Q: What are the target and the starting binder?

A: The target is 6,7-dimethyl-8-ribityllumazine synthase from Legionellales: MQNTALTTENTSPVESFPVAIIVGVFNREITQTLQEGTIAQLVARGFNRQDISVYEVPGAVEIPLVAKRLAMTGSAKSVITLGSVIRGDTSHYDLVCDLVSQGCMQVSLEYNIPVIFGVLTTENEEQAWDRLGGKHGHKGVEVANAAISMHQLLNQLPK

The starting design is a 72-residue minibinder: QKSMSLEELVKELKKLIKKLEKKEKKSGSKGKRKYYKGRVEIFRNLLEKMKNASEEQADKLAEYIEEILEKD

Predicted starting complex, target first:
């Protein structure tokens, strides 16, 4: 993983396909950064901007419902979920993380499409920022690449 | 018609990068500094990709850069 810059030198351009991004607006600066990195990477990989749809939701817990609706229509070939859940002083953090992750997994398995989990779940805000550029890489870039890889893999699997 | 040329888009994105770098240096909050720094890193990468892009790829990158500039 590159520590000083966002680069895709080992990733060649791919044929564009419809992708949907669902982004929670809670912790907007963090989730905007996730979104910017995701879209930039998709376009750098050769995506047409019109193949990239963005849907804003209030927070991470609302992501699975929208993912389900998009999967049901069949219009998106991969779904990328972006959000930020930061631990507080209560047990609600664990419940929210479980709800979101299991809900996204259920949609992916039920509708047989990739639902890429790009929801940051961290102990504090600093940890979230550490996943958004610099030495630990950029989570938005990672999920863009994962959406591409899973789309390609599913197209290669036996039907 | 109203679309900027690739040269104009590159120039304007460079201006935005400099603006964000100034905001980063003047921010007292670690979160704000990381926000601005993160945006700068993404936008510098877009400029680098533009340098080596085929004509078709450059048009795709330009379309996204234009969208970025409209929102800022």
């Amino acid at each position: 993983m590159q520590n000083t810059a966002l680069t895709t030198e080992n990733t060649s351009p791919v044929e564009s396909f419809p992708v949907a991004i669902i982004v929670g607006v809670f912790n907007r600066e963090i989730t905007q950064t996730l979104q910017e990195g995701t879209i930039a990477q998709l376009v750098a990989r050769g995506f047409n901007r019109q193949d990239i749809s963005v849907y804003e939701v209030p927070g991470a817990v609302e992501i699975p419902l929208v993912a389900k609706r998009l999967a049901m229509t069949g219009s998106a070939k991969s779904v990328i979920t972006l959000g930020s859940v930061i631990r507080g002083d209560t047990s609600h953090y664990d419940l929210v993380c479980d709800l979101v992750s299991q809900g996204c997994m259920q949609v992916s398995l039920e509708y047989n499409i990739p639902v890429i989990f790009g929801v940051l779940t961290t102990e504090n805000e600093e940890q979230a920022w550490d996943r958004l550029g610099g030495k630990h890489g950029h989570k938005g870039v990672e999920v863009a690449n994962a959406a591409i890889s899973m789309h390609q893999l599913l197209n290669q699997l036996p039907k | 018609q109203k679309s900027m040329s690739l040269e104009e888009l590159v120039k304007e994105l460079k201006k935005l990068i400099k603006k964000l770098e100034k905001k980063e240096k003047k921010s007292g909050s670690k979160g704000k500094r990381k926000y601005y720094k993160g945006r700068v890193e993404i936008f510098r990468n877009l400029l680098e990709k533009m340098k080596n892009a085929s004509e078709e790829q450059a048009d795709k990158l330009a379309e996204y850069i234009e969208e970025i500039l409209e929102k800022d």

Q: Where do they meet?

A: Binder helices 2 and 3 cover the target's helical stretches E29 to R45, R49 to Q50 and E125 to D130, plus nearby loops and its N-terminal segment. All structures and outcomes here are computed predictions, untested by experiment.

Q: Binder E67, in helix 3, forms a salt bridge with target R49. Is E to T at position 67 predicted to strengthen binding?

A: No, to weaken it. Threonine hydrogen-bonds to R49, but probably cannot make up for the lost charge pairing.

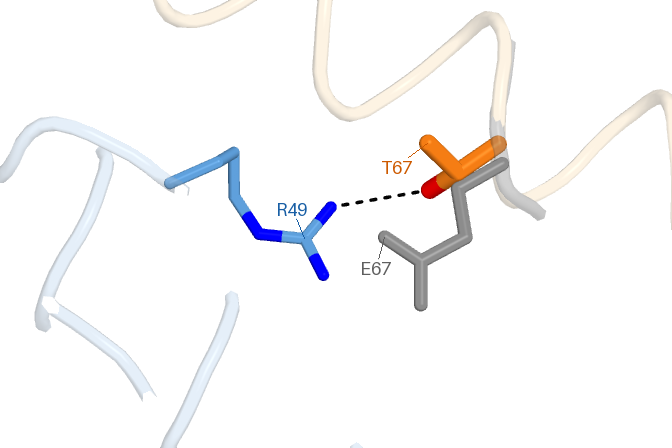
E to T at position 67 beside target R49, with the old side chain gray, the new one orange and target residues blue. Dashes in these pictures mark polar contacts in a single prediction; some don't hold up in repeat predictions, and the text doesn't count them.

Q: Binder I42 rests on target E36, G37 and H138, F43 on E36, and Q57 hydrogen-bonds to the V43 and A44 backbone. How do I to A at position 42, F to V at 43 and Q to V at 57 look for predicted binding?

A: Very poor. V57 packs against target A44, but both shortened helix 2 residues lose contact. Lost packing is a plausible cause, though no single substitution can be blamed.

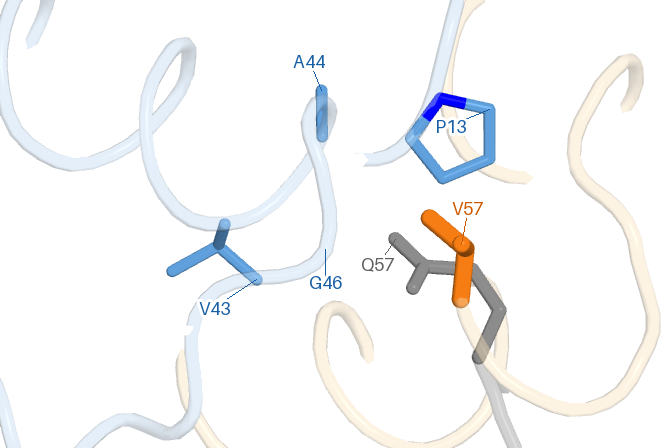
Q to V at position 57 near target V43 and A44.

Q: Binder K49 hydrogen-bonds to target T8 and touches A44. Is K to F at position 49 predicted to bind tighter or looser?

A: Neither. The ring lies against target T7 and A44, perhaps trading a hydrogen bond for comparable packing. The starting sequence remains the working design.

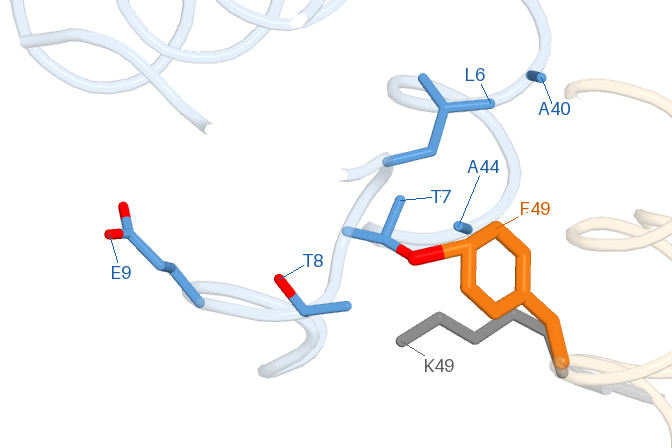
K to F at position 49 near target T7, T8 and A44.

Q: Binder G38, in helix 2, only grazes target L132. Should G to R at position 38 engage the target more strongly?

A: Yes, in the prediction, and this becomes the working design. Arginine reaches target T33, W129 and G133 and hydrogen-bonds to the W129 and L132 backbone. It likely fills empty space while offering donors to backbone carbonyls.

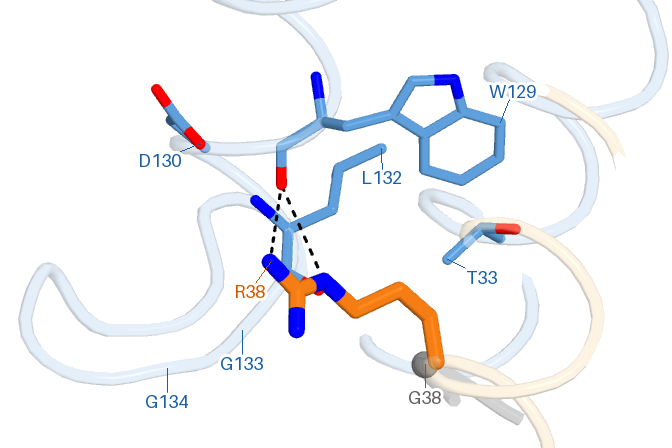
G to R at position 38 among target T33, W129, L132 and G133.

Q: Binder Y64 lies against target I39 and A40. What is the binding forecast for Y to K at position 64?

A: Far worse, with no reliable placement of the binder. A flexible, charged chain presumably replaces a ring poorly on this hydrophobic patch.

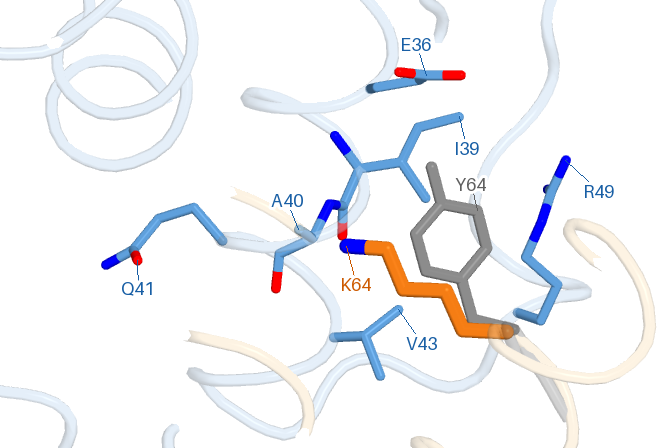
Y to K at position 64, overlaid on the earlier pose near target I39 and A40.

Q: In the working design, binder K49 touches target A44, while N45 and K51 make no lasting contact. With N to D at position 45 and K to A at 49 and 51, is modelled binding tighter or looser?

A: Tighter, so all three substitutions are kept. D45 nestles against target T4 and L6 and hydrogen-bonds to the A5 backbone, A49 brushes L6, and A51 stays clear. Holding the target's N-terminal segment may help, but the individual contributions are unresolved.

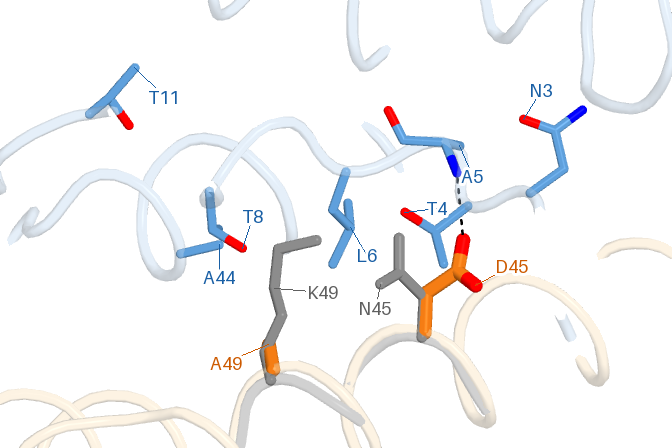
N to D at position 45 and K to A at 49 near target T4, A5, L6 and A44.

Q: Binder F43, L46 and E63 touch target E36, A40 and R49, respectively. Are F to E at position 43, L to K at 46 and E to D at 63 expected to strengthen binding?

A: No, predicted binding is far weaker, and the binder's placement becomes uncertain. An acid facing target E36 and a charge against A40 are both suspects.

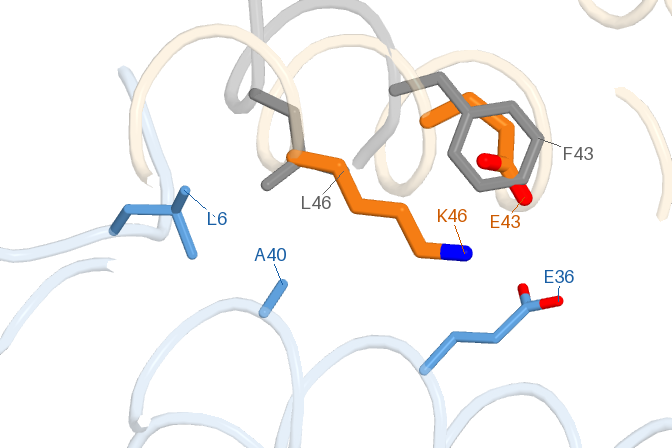
L to K at position 46 and F to E at 43, overlaid on the earlier pose near target E36 and A40.

Q: Binder K34 leans on target W129. How does K to M at position 34 look?

A: Unremarkable, with predicted binding unchanged. Methionine keeps the contact, suggesting that the ring needs only a greasy chain beside it.

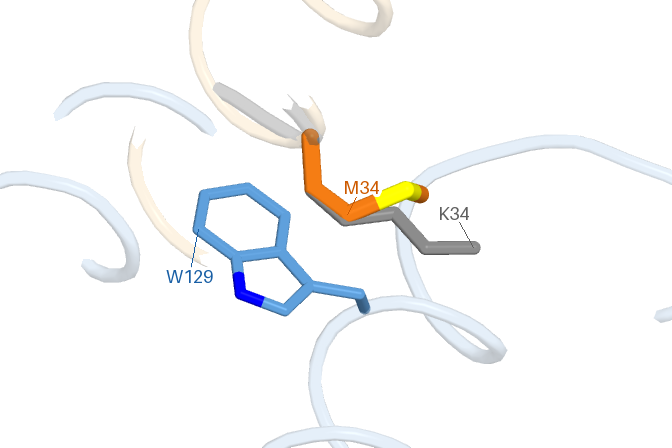
K to M at position 34 beside target W129.

Q: Binder K60 hydrogen-bonds to target N48 and the G46 backbone. Does K to T at position 60 give a tighter or looser modelled complex?

A: Looser. Threonine touches target V43 and N48 without those bonds, probably being too short, and binder Q57 loses its bonds to the target backbone.

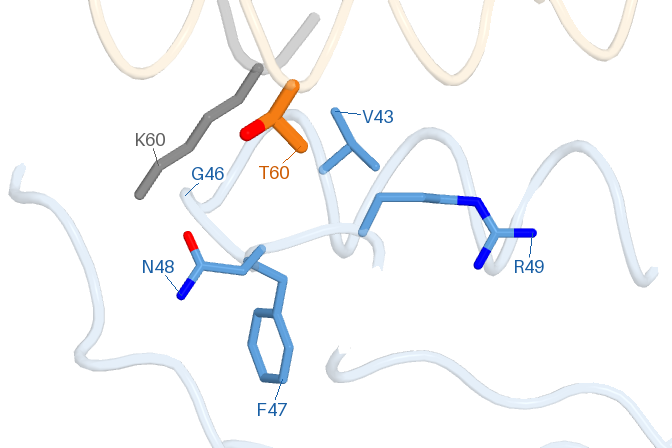
K to T at position 60 near target V43, G46 and N48.

Q: Binder K26 and V40 lack stable target contacts, while K34 meets target W129. Do K to E at position 26, K to M at 34 and V to A at 40 raise predicted affinity?

A: No, it stays about level. M34 still meets W129, and the other two remain uninvolved.

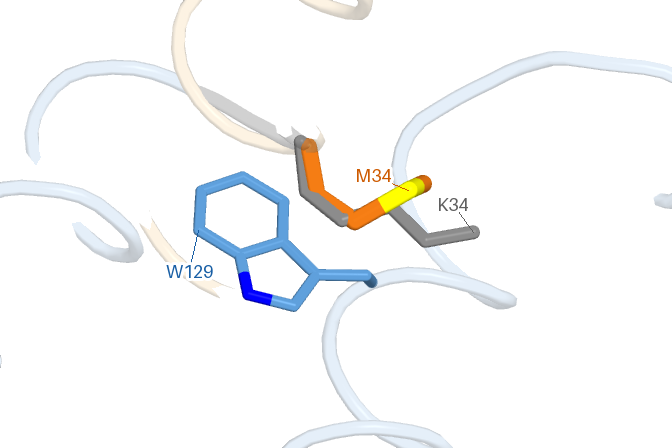
K to M at position 34 next to target W129.

Q: How does K to M at position 60 look, replacing the lysine bonded to target G46 and N48?

A: Poor; predicted binding deteriorates. Methionine reaches G46 but cannot donate hydrogen bonds, and binder Q57 again loses its own. Length alone seems insufficient.

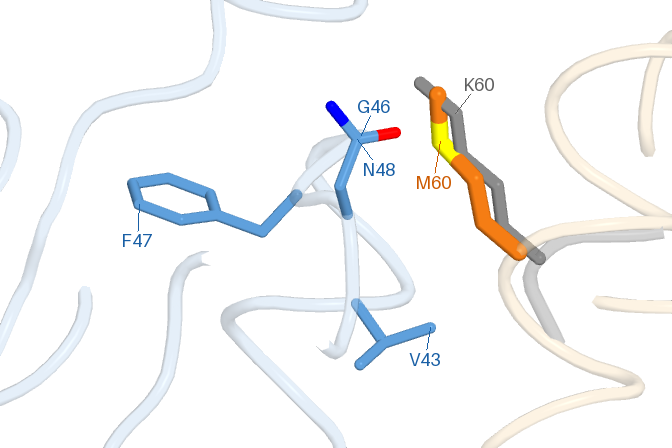
K to M at position 60 near target G46 and N48.

Q: Binder G31 skims target E29, E125 and W129, K60 bonds to G46 and N48, and Y64 covers I39, A40 and V43. Is a variant with G to H at position 31, K to Y at 60 and Y to S at 64 predicted tighter or looser?

A: Much looser, with no dependable pose. This fits the earlier losses at 60 and 64, though H31 could also contribute.

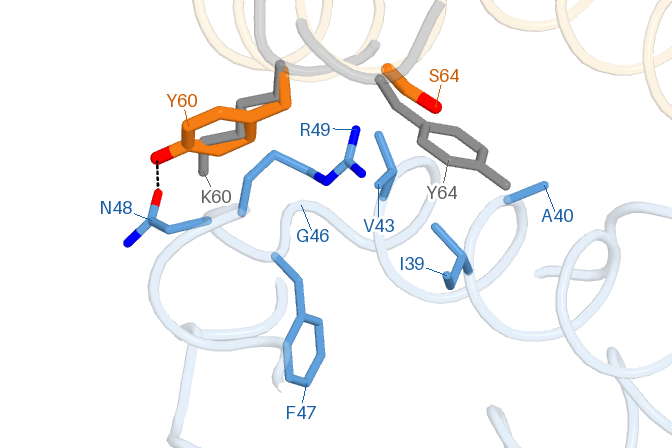
K to Y at position 60 and Y to S at 64 near target I39, V43, G46 and N48.

Q: Binder K2, in a loop, has no regular target partner. Will K to H at position 2 strengthen modelled binding?

A: No, it is about as strong. Histidine also stays off the interface.

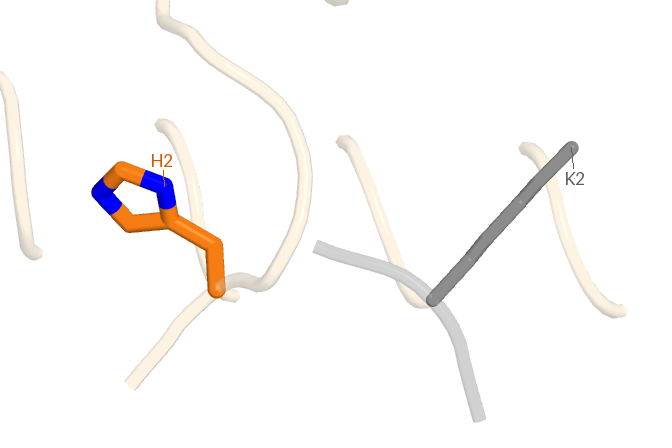
K to H at position 2, with the old binder overlaid on the new pose and no target residue nearby.

Q: Binder S3 and V40 hold no target contact, and K34 touches target W129. What about S to N at position 3, K to M at 34 and V to A at 40?

A: Predicted binding is essentially unchanged. Again only M34 meets the target, at W129.

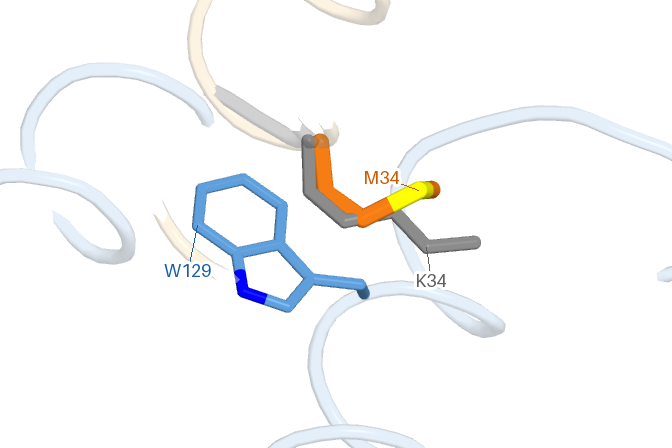
K to M at position 34 alongside target W129.

Q: Binder I42 fits against target G37 and H138. Is I to Y at position 42 expected to bind tighter or looser?

A: Far looser. Tyrosine contacts target E36 and A40 instead. Binder R38 and D45 each lose a backbone hydrogen bond, and F43 leaves E36, suggesting that the ring is too bulky and disturbs its neighbours.

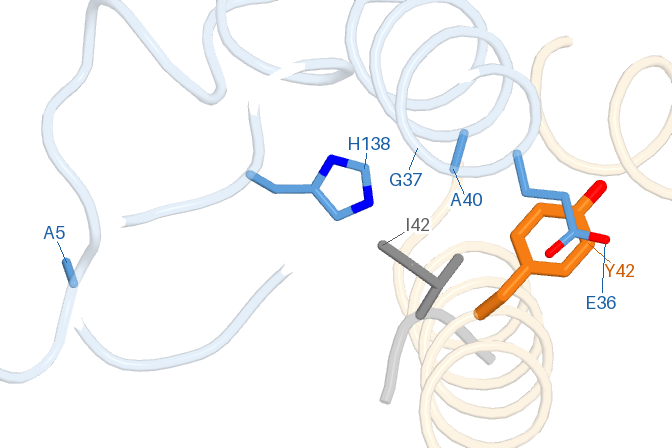
I to Y at position 42 among target E36, G37, A40 and H138.

Q: Binder E41 brushes target G133 and G134, Q57 bonds to the V43 and A44 backbone, and A58 makes no contact. Should E to G at position 41, Q to L at 57 and A to K at 58 strengthen predicted binding?

A: No, it is about the same. L57 packs against target A44, while G41 and K58 stay clear. Q57's bonds appear replaceable, so the losses at position 60 more likely reflect lysine's own bonds.

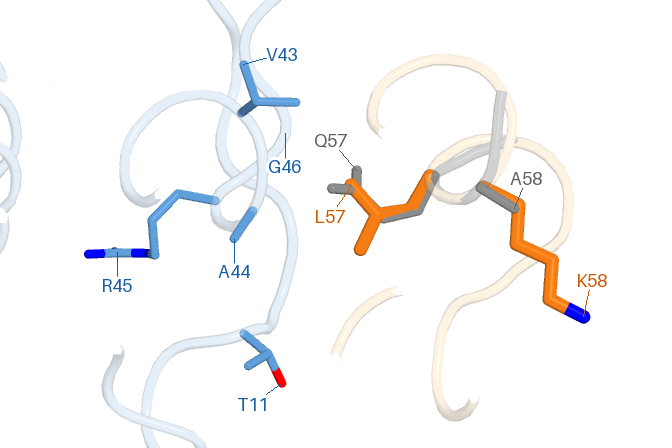
Q to L at position 57 and A to K at 58 near target V43 and A44.

Q: Which design is best overall?

A: The one with R38, D45, A49 and A51, predicted to bind far better than the start: QKSMSLEELVKELKKLIKKLEKKEKKSGSKGKRKYYKRRVEIFRDLLEAMANASEEQADKLAEYIEEILEKD

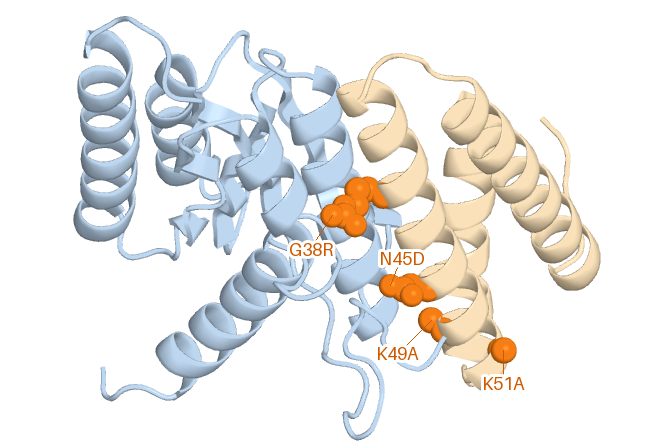
The final complex, with the target pale blue, the binder pale orange and the changed side chains as orange spheres.

Q: What does this target want from a binder?

A: In helix 2, the predictions favor arginine at 38 for the backbone of target W129 and L132, and a medium-sized hydrophobic residue at 42 against G37 and H138. In helix 3, they favor tyrosine at 64 over target I39, A40 and V43, lysine at 60 for G46 and N48, and an acid at 67 for R49. Binder F43, L46 and the combination of D45, A49 and A51 are supported only by grouped substitutions. Position 34 accepts lysine or methionine.

The predictions disfavor a bulky ring at 42, lysine at 64, and losing either the hydrogen-bond donor at 60 or the charge at 67.